# Shaping a nanobody against a LytTR-type domain

The target was an HTH LytTR-type domain-containing protein from Idiomarinaceae, and the binder was a 125-residue nanobody.

Target sequence: MTTPINYIPVKSIGRIRFIAVDDIVWIKGAANYVEIHLPDGMVLHRETLSSLEERLDPELFVRVHRSAIVNIEHLHEITSELGRYSLVELKNGQEIRIGNAYRRDLFQSLGLDAVS

Starting design: QVQLVESGGGVVQPGRSLRLSCAASGSISRLYEMGWYRQAPGKQRELVASIRSIRGDTNYADSVKGRFTISRDNSKNTMYLQMNSLKPEDTAVYYCYASYWGPSGGRIRLSVDYWGQGTQVTVSS

The two are predicted to dock like this:
Amino acid sequence: MTTPINYIPVKSIGRIRFIAVDDIVWIKGAANYVEIHLPDGMVLHRETLSSLEERLDPELFVRVHRSAIVNIEHLHEITSELGRYSLVELKNGQEIRIGNAYRRDLFQSLGLDAVS
Amino acid sequence: QVQLVESGGGVVQPGRSLRLSCAASGSISRLYEMGWYRQAPGKQRELVASIRSIRGDTNYADSVKGRFTISRDNSKNTMYLQMNSLKPEDTAVYYCYASYWGPSGGRIRLSVDYWGQGTQVTVSS
Repeated sequence: MTTPINYIPVKSIGRIRFIAVDDIVWIKGAANYVEIHLPDGMVLHRETLSSLEERLDPELFVRVHRSAIVNIEHLHEITSELGRYSLVELKNGQEIRIGNAYRRDLFQSLGLDAVS
Repeated sequence: QVQLVESGGGVVQPGRSLRLSCAASGSISRLYEMGWYRQAPGKQRELVASIRSIRGDTNYADSVKGRFTISRDNSKNTMYLQMNSLKPEDTAVYYCYASYWGPSGGRIRLSVDYWGQGTQVTVSS
């Protein structure tokens, strides 16, 4: 049984900051770094989005785009454009485009039928 | 369509315990939150306790903190309310509710429209 992490140790010179995963709103991938978006700011962390995805609780965090992971507790709604669900809106107003390759997994994470 | 079925209500003496159950069934989106409201005669319905399906975070009304415990069995989509140290003031019809993600008006959003039929809890000597 694999236990998801509860904290992300973010390293800088001379210190480690432990970011509680419960505080994370969403995570944006940027090459060899991720932006960890918190309610009050953003923290850079050296890790790939795919590596971090494997360590996060899949019941709480879902990959919605090749460069974005969202905390479901911060999800407000998914909206459609031109007859297809294409945008995630978070409770803080952030909008994130749904990648075609990630749409089915997102819907499955929410308990929706993945027929689209 | 989600169906919620409460059980476990009854008549008990003050100071005793009861355990309520609420089973969710049907082909429906992932349940997000389940919980209990109660309504005593002549009073407005009030939240008693709630639990998130993800991670199991709980919330309680002040009047029941320390006496009631909500829990969930994810494998059965069943929620429980353990009610200890019952008082006459706890007498009410207890309703379980659930919220879920689902389509509505071209959007996918959280819905809180599922309610059980209620189960009576009576605390008297």

Residues are numbered sequentially along each chain, not by an antibody scheme. Every structure and outcome here was predicted by computer, and none was tested experimentally.

The starting design laid CDR3 along a target strand, with binder G106 and I108 making backbone hydrogen bonds to target S80 and I78. Binder I108 also packed against target I78, Y85, F107 and L112, and binder W101 against target L75, H76 and L110. Binder R107 and R109 formed salt bridges with target E77.

In CDR2, R52 and R55 paired with target E73 and D22, while I54 rested on target E59 and L60. In CDR1, R30 hydrogen-bonded to the backbone of target S109, and Y32 to target E73.

Each step applied substitutions to the incumbent, the best design so far, and was judged against it.

## Step 1: R55G

The predicted verdict on R55G was that it destabilized binding. This CDR2 arginine had formed a salt bridge with target D22 and packed on target L60. Glycine has no side chain for either job, which probably explains why the variant could not be placed reliably. The starting design remained the incumbent.

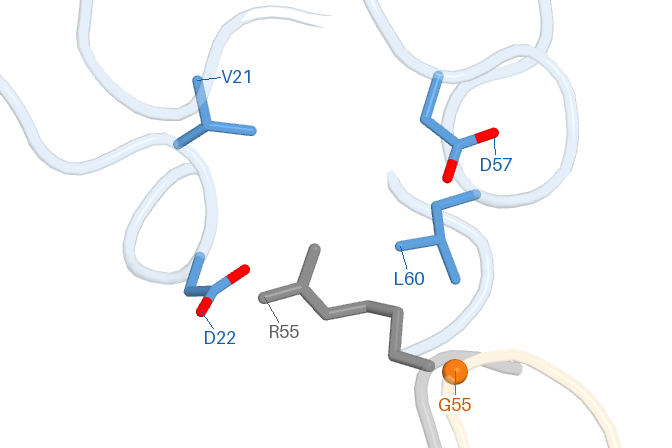
R55G near target D22 and L60, with the old side chain in gray, the new residue in orange and target residues in blue. These views use one predicted model apiece and draw its polar contacts as dashes; a bond that most other predictions lack is treated as absent in the text.

## Step 2: I54A+R55G+D57R

Per the model, I54A+R55G+D57R probably enhanced recognition of the target, and it became the incumbent. The binder shifted, and its new R57 formed salt bridges with target D57 and E73, hydrogen-bonded to target E59 and packed on target E59 and L60. The old aspartate had made no lasting contact, and a positive charge plausibly suited this acidic patch better.

Binder A54 and G55 gave up their predecessors' packing, and binder Y32 and R52 left target E73 for target L110 and the E59 backbone, respectively. R55G, harmful alone, was tolerated in this company, although no single substitution could be credited with the gain.

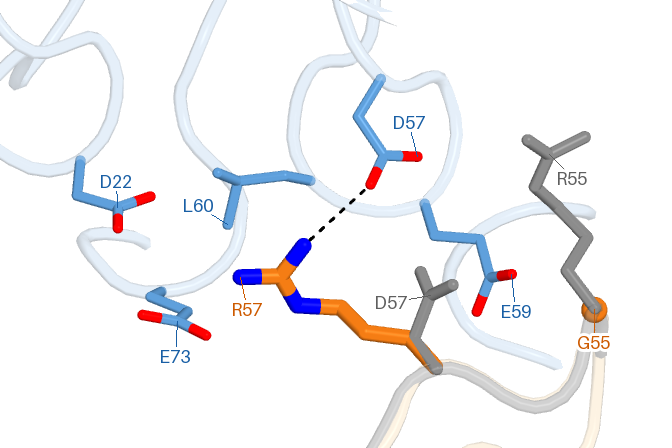
D57R and R55G near target D22, D57, E59, L60 and E73, with the old binder laid onto the new pose.

## Step 3: R107Y+I108Y+R109F

The R107Y+I108Y+R109F variant was predicted to bind far less tightly than the incumbent and was dropped. Binder R107 had packed on target T79, I108 had sat among hydrophobic side chains, and R109 had paired with target E77. The aromatic replacements removed charge and added bulk at 108, either of which might explain the lack of a dependable pose.

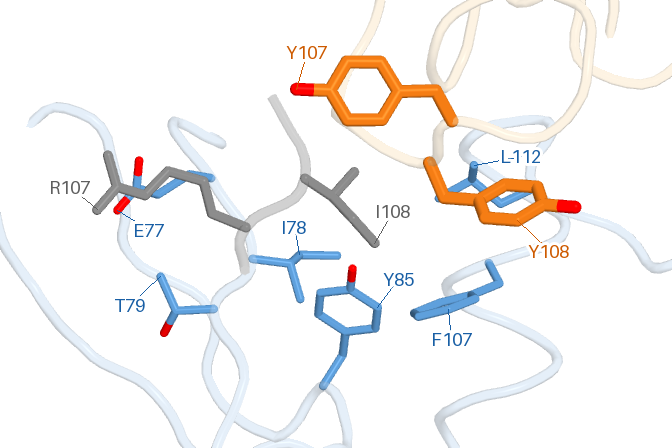
I108Y and R107Y, overlaid on the earlier pose, near target E77, I78, T79, Y85 and F107.

## Step 4: R52L+G56N+R107P

With R52L+G56N+R107P, computed affinity fell sharply, and the incumbent stayed. Binder R52 and G56 had both hydrogen-bonded to target E59, and binder R107 had rested on target T79. Leucine's side chain cannot hydrogen-bond, asparagine allows fewer backbone shapes than glycine, and proline fits poorly in strands. Any of these could have left the binding position uncertain.

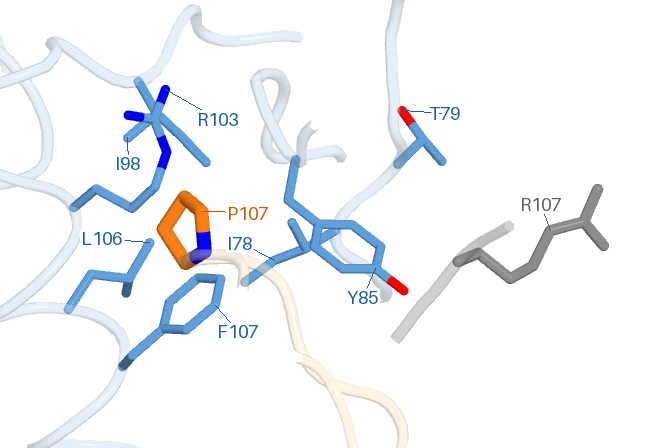
R107P, overlaid on the earlier pose, near target I78, T79 and Y85.

## Step 5: S29H+R52H+W101Y

S29H+R52H+W101Y was judged strongly destabilizing for predicted binding and was set aside. Binder S29 had only grazed target G111, but R52 had reached the target E59 backbone and W101 had covered target L75, L110 and L112. No convincing complex emerged, perhaps because histidine lacks arginine's reach or because tyrosine offers less hydrophobic surface than tryptophan.

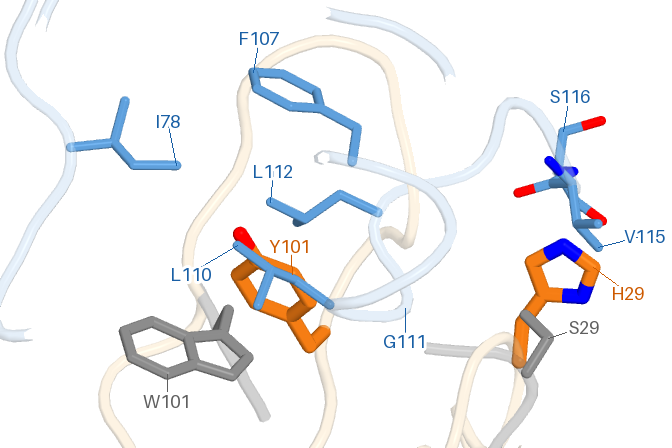
W101Y and S29H, overlaid on the earlier pose, near target L110, G111 and L112.

## Step 6: G55Q+P103E+R109P

According to the model, G55Q+P103E+R109P probably impaired recognition severely, so it was not kept. Binder G55 and P103 had merely brushed target E59 and Y85, whereas binder R109 had held a salt bridge with target E77. Losing that charge and kinking CDR3 with proline was a plausible reason that no reliable pose appeared, though the other substitutions may have contributed.

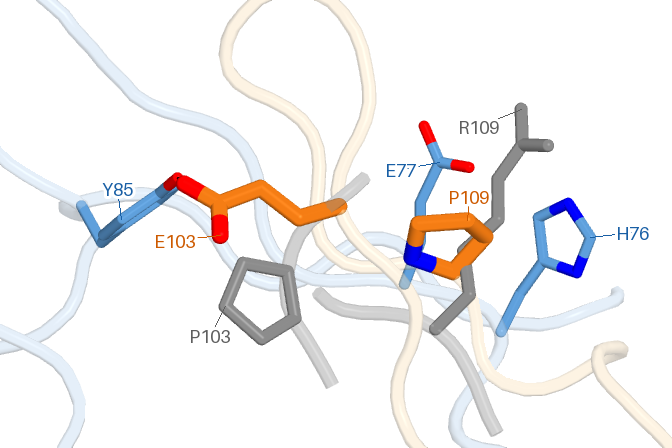
R109P and P103E near target H76, E77 and Y85.

## Step 7: S29N+Y32T+R52Y

The S29N+Y32T+R52Y variant was expected to bind much more weakly than the incumbent and was discarded. It altered binder S29 beside target G111, shrank the Y32 that had packed on target L110, and replaced the R52 that had bonded to target E59. Its placement was uncertain. Arginine at 52 may have mattered, but it was again changed alongside other residues.

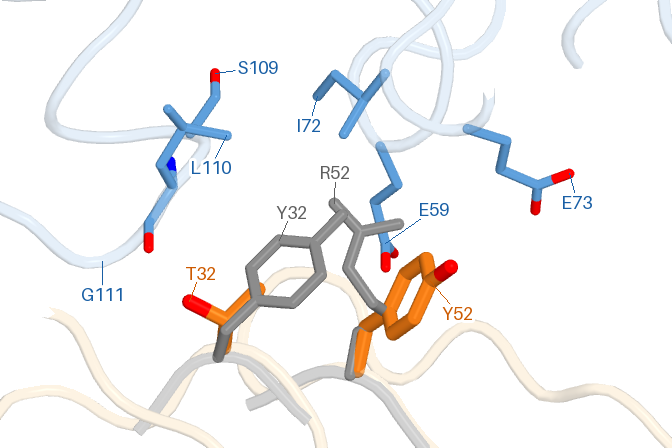
R52Y and Y32T, overlaid on the earlier pose, near target E59, E73 and L110.

## Step 8: R52A+G106T+I108F

R52A+G106T+I108F sent modelled affinity steeply down, leaving the incumbent in place. Alanine removed the binder side chain that had reached target E59. Binder G106 and I108 had paired with the backbone of target S80 and I78, and larger residues there may have crowded the strand. Without a trustworthy pose, these explanations could not be separated.

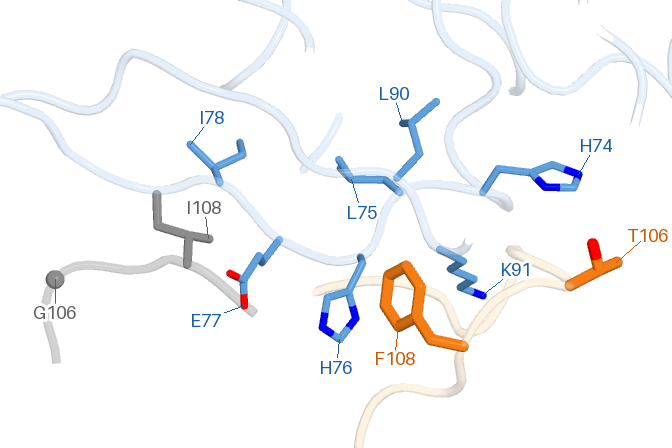
I108F and G106T, overlaid on the earlier pose, near target L75, H76, E77 and I78.

## Step 9: G55D+W101L+P103F

The computed verdict on G55D+W101L+P103F was weaker binding, and it was not adopted. Binder L101 kept target L112 but lost target L75 and L110, while F103 reached target V115 and D55 found no stable partner.

In the shifted pose, binder R109 and L110 gained contacts around target L75 and H76. However, binder R52 and R57 lost their hydrogen bonds to target E59, and R57 its salt bridge with target D57. The smaller residue at 101, or the added acid near an acidic patch, may have outweighed the gains.

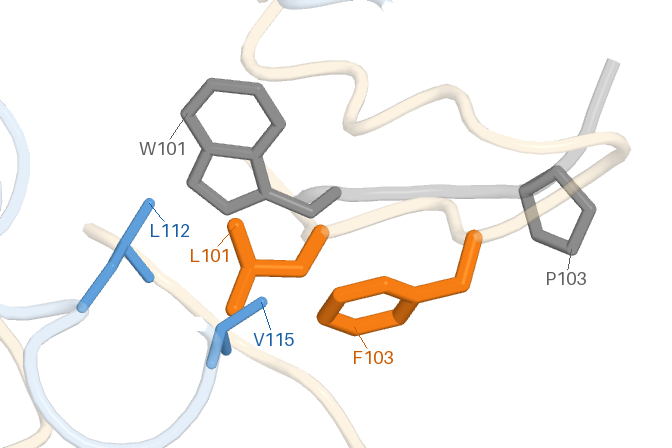
W101L and P103F near target L112 and V115, with the old binder laid onto the new pose.

## Step 10: R30Y+Y32N+P103V

The model indicated that R30Y+Y32N+P103V probably improved recognition, making it the new incumbent. Binder R30 and P103 had hardly met the target. Now Y30 packed on target L112 and V115, and V103 also on V115, suggesting that this greasy loop rewarded nonpolar cover. Binder N32 gave up the tyrosine's contact with target L110.

Elsewhere, binder R52 and R57 let go of target E59. Binder R52 settled on target I72, N59 hydrogen-bonded to target E73, and W101 regained target H76. The improvement belonged to the combination.

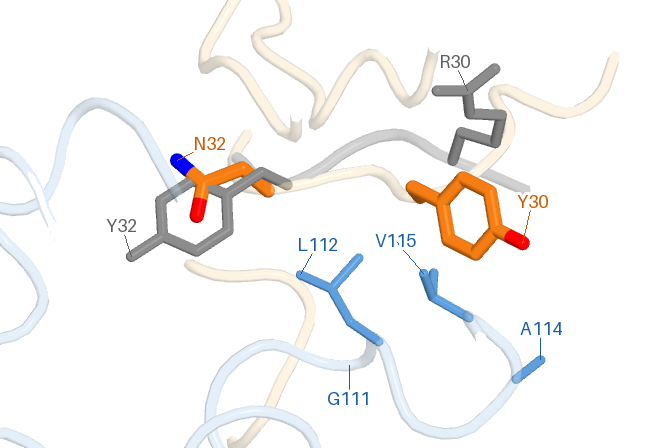
R30Y and Y32N near target G111, L112 and V115, with the old binder laid onto the new pose.

## Step 11: V103M

The V103M variant was predicted to bind about as tightly as the incumbent, which was retained. Methionine packed on target V115 just as valine had, while binder W101 lost touch with target H76. A longer hydrophobic side chain apparently added nothing here.

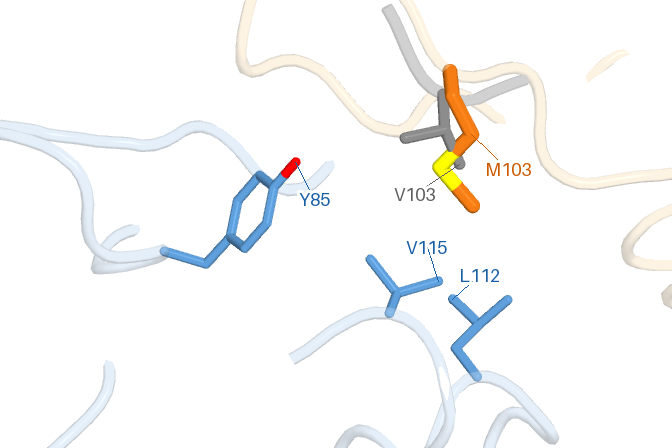
V103M near target Y85, L112 and V115.

## Step 12: I108G

I108G made predicted affinity plunge and was rejected. The binder's isoleucine had paired with the backbone of target I78 while packing on target I78, Y85, F107 and L112. Glycine can still make backbone hydrogen bonds, so the failure to find a dependable pose pointed to lost hydrophobic packing, perhaps compounded by a floppier CDR3.

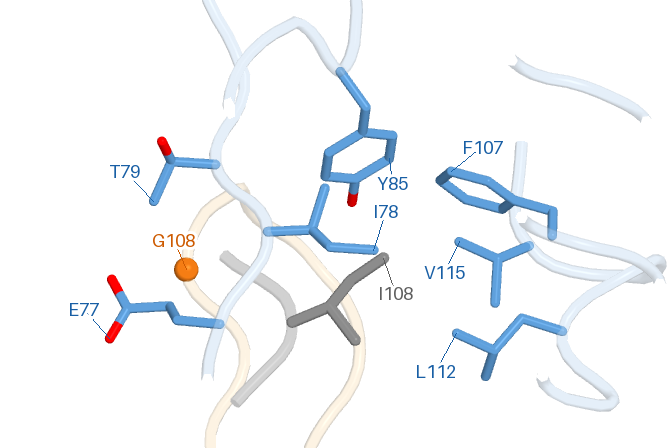
I108G, overlaid on the earlier pose, near target I78, Y85, F107 and L112.

## Step 13: R109P

R109P proved highly destabilizing for modelled binding, and the incumbent stood. The binder's arginine had hydrogen-bonded to target H76 and both packed and formed a salt bridge with target E77. Proline alone was enough to leave no credible pose, so it could also have accounted for step 6. Lost charge and a distorted backbone were both possible causes.

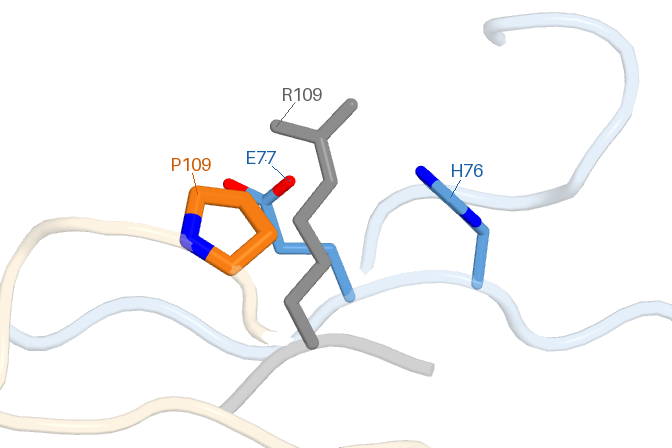
R109P, overlaid on the earlier pose, near target H76 and E77.

## Step 14: R57K+N59W+V103I

In the model, R57K+N59W+V103I probably left recognition intact, and the incumbent was unchanged. Binder R57 had by now formed salt bridges with target D22, D57 and E73. Lysine kept only the D57 bridge while packing on target E59 and L60. Binder W59 lost the hydrogen bond to target E73, I103 stayed on target V115, and W101 left target H76. The contacts did not explain why these losses cost so little.

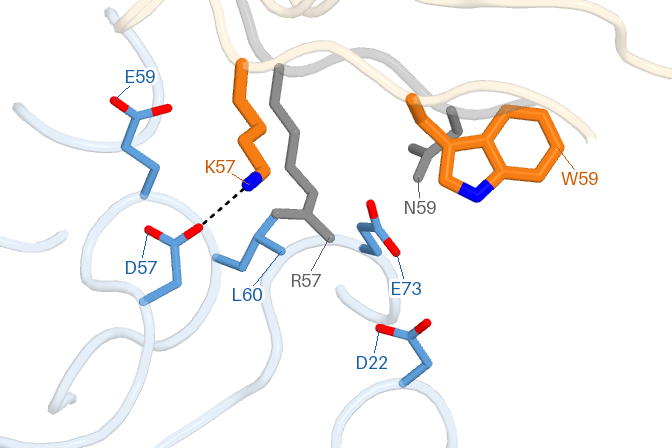
R57K and N59W near target D22, D57, E59, L60 and E73.

## Step 15: Y30S+A54L+L110G

The Y30S+A54L+L110G variant was computed to bind far less tightly than the incumbent and went no further. Serine removed the binder ring that had covered target L112 and V115. Glycine replaced binder L110, which had packed on target H76 and paired with its backbone. Leucine added bulk where binder A54 had skimmed target S109 to G111. Either lost packing or crowding could explain the unresolved pose.

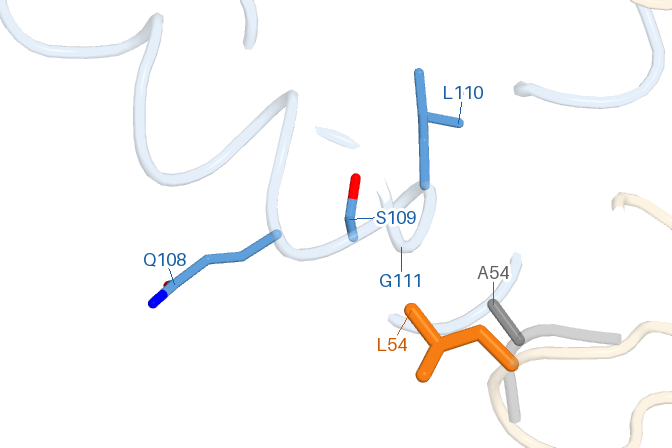
A54L near target Q108, S109, L110 and G111.

## Step 16: R57W+R107Y+I108V

Through R57W+R107Y+I108V, expected affinity dropped heavily, so the incumbent held. Binder W57 packed on target E59 but made no salt bridges, and Y107 still lay on target E77 and T79 without the charge pairing. Binder V108 kept its backbone bond and its contact with target Y85, but lost packing on target I78, F107 and L112.

Binder A54 gained target L110, while N59 and W101 lost target E73 and H76. Preserving the backbone bond at 108 was apparently insufficient with less charge and packing around it.

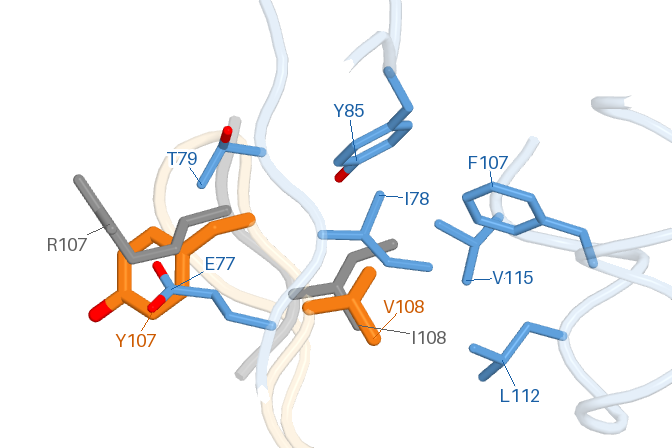
I108V and R107Y near target E77, I78, T79, Y85, F107 and L112.

## Step 17: A54V

The prediction for A54V was stabilized binding, and it became the incumbent. Like alanine, the binder's valine only lightly touched target S109 to G111, though it also reached target Q108. Binder R52 gained a hydrogen bond to the backbone of target S109. Valine may have settled CDR2 against this helix end, but its own slight contacts hardly explained the gain.

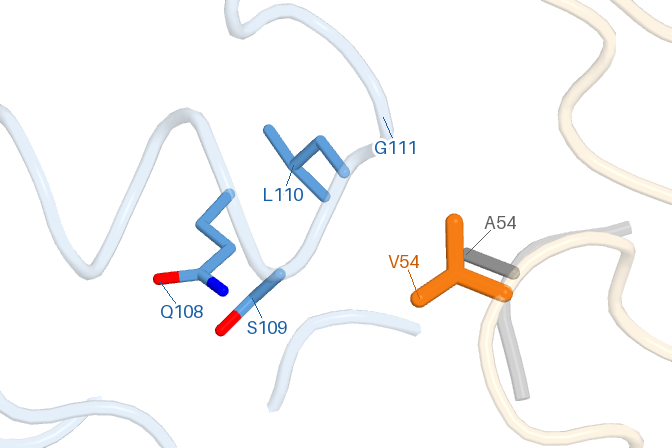
A54V near target Q108, S109, L110 and G111.

## The final design

The step 17 design was the best overall, with a confidently modelled interface and far better predicted binding than the start. It carried R30Y+Y32N+I54V+R55G+D57R+P103V.

Final sequence: QVQLVESGGGVVQPGRSLRLSCAASGSISYLNEMGWYRQAPGKQRELVASIRSVGGRTNYADSVKGRFTISRDNSKNTMYLQMNSLKPEDTAVYYCYASYWGVSGGRIRLSVDYWGQGTQVTVSS

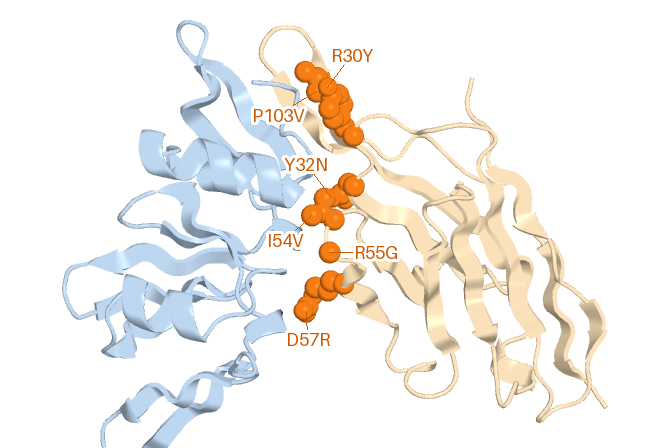
The final complex, with the target in pale blue, the binder in pale orange and side chains that differ from the start as orange spheres.

## What this target wants

The predictions favored a CDR3 paired with the target's H76 to S80 strand through the backbones of binder G106, I108 and L110. Isoleucine at 108 supplied the packing against target I78, Y85, F107 and L112, and arginines at 107 and 109 complemented target E77.

They also favored hydrophobic cover for target L75, L110, L112 and V115, provided by binder W101, Y30 and a nonpolar residue at 103, where valine, methionine and isoleucine all served.

In CDR2, the favored pattern was a positive charge at 57 facing the acidic patch of target D22, D57 and E73, with valine preferred to alanine at 54. Binder R52 lay against target I72 and the S109 backbone, while the hydrogen bond from binder N59 appeared dispensable.

The clearest things to avoid, according to the predictions, were glycine at 108, proline at 109, and removing R55 without other changes to CDR2. Replacing R52, R107 or W101, or putting an aromatic residue at 108, also fared poorly, but only combinations were tried, so those warnings are less certain.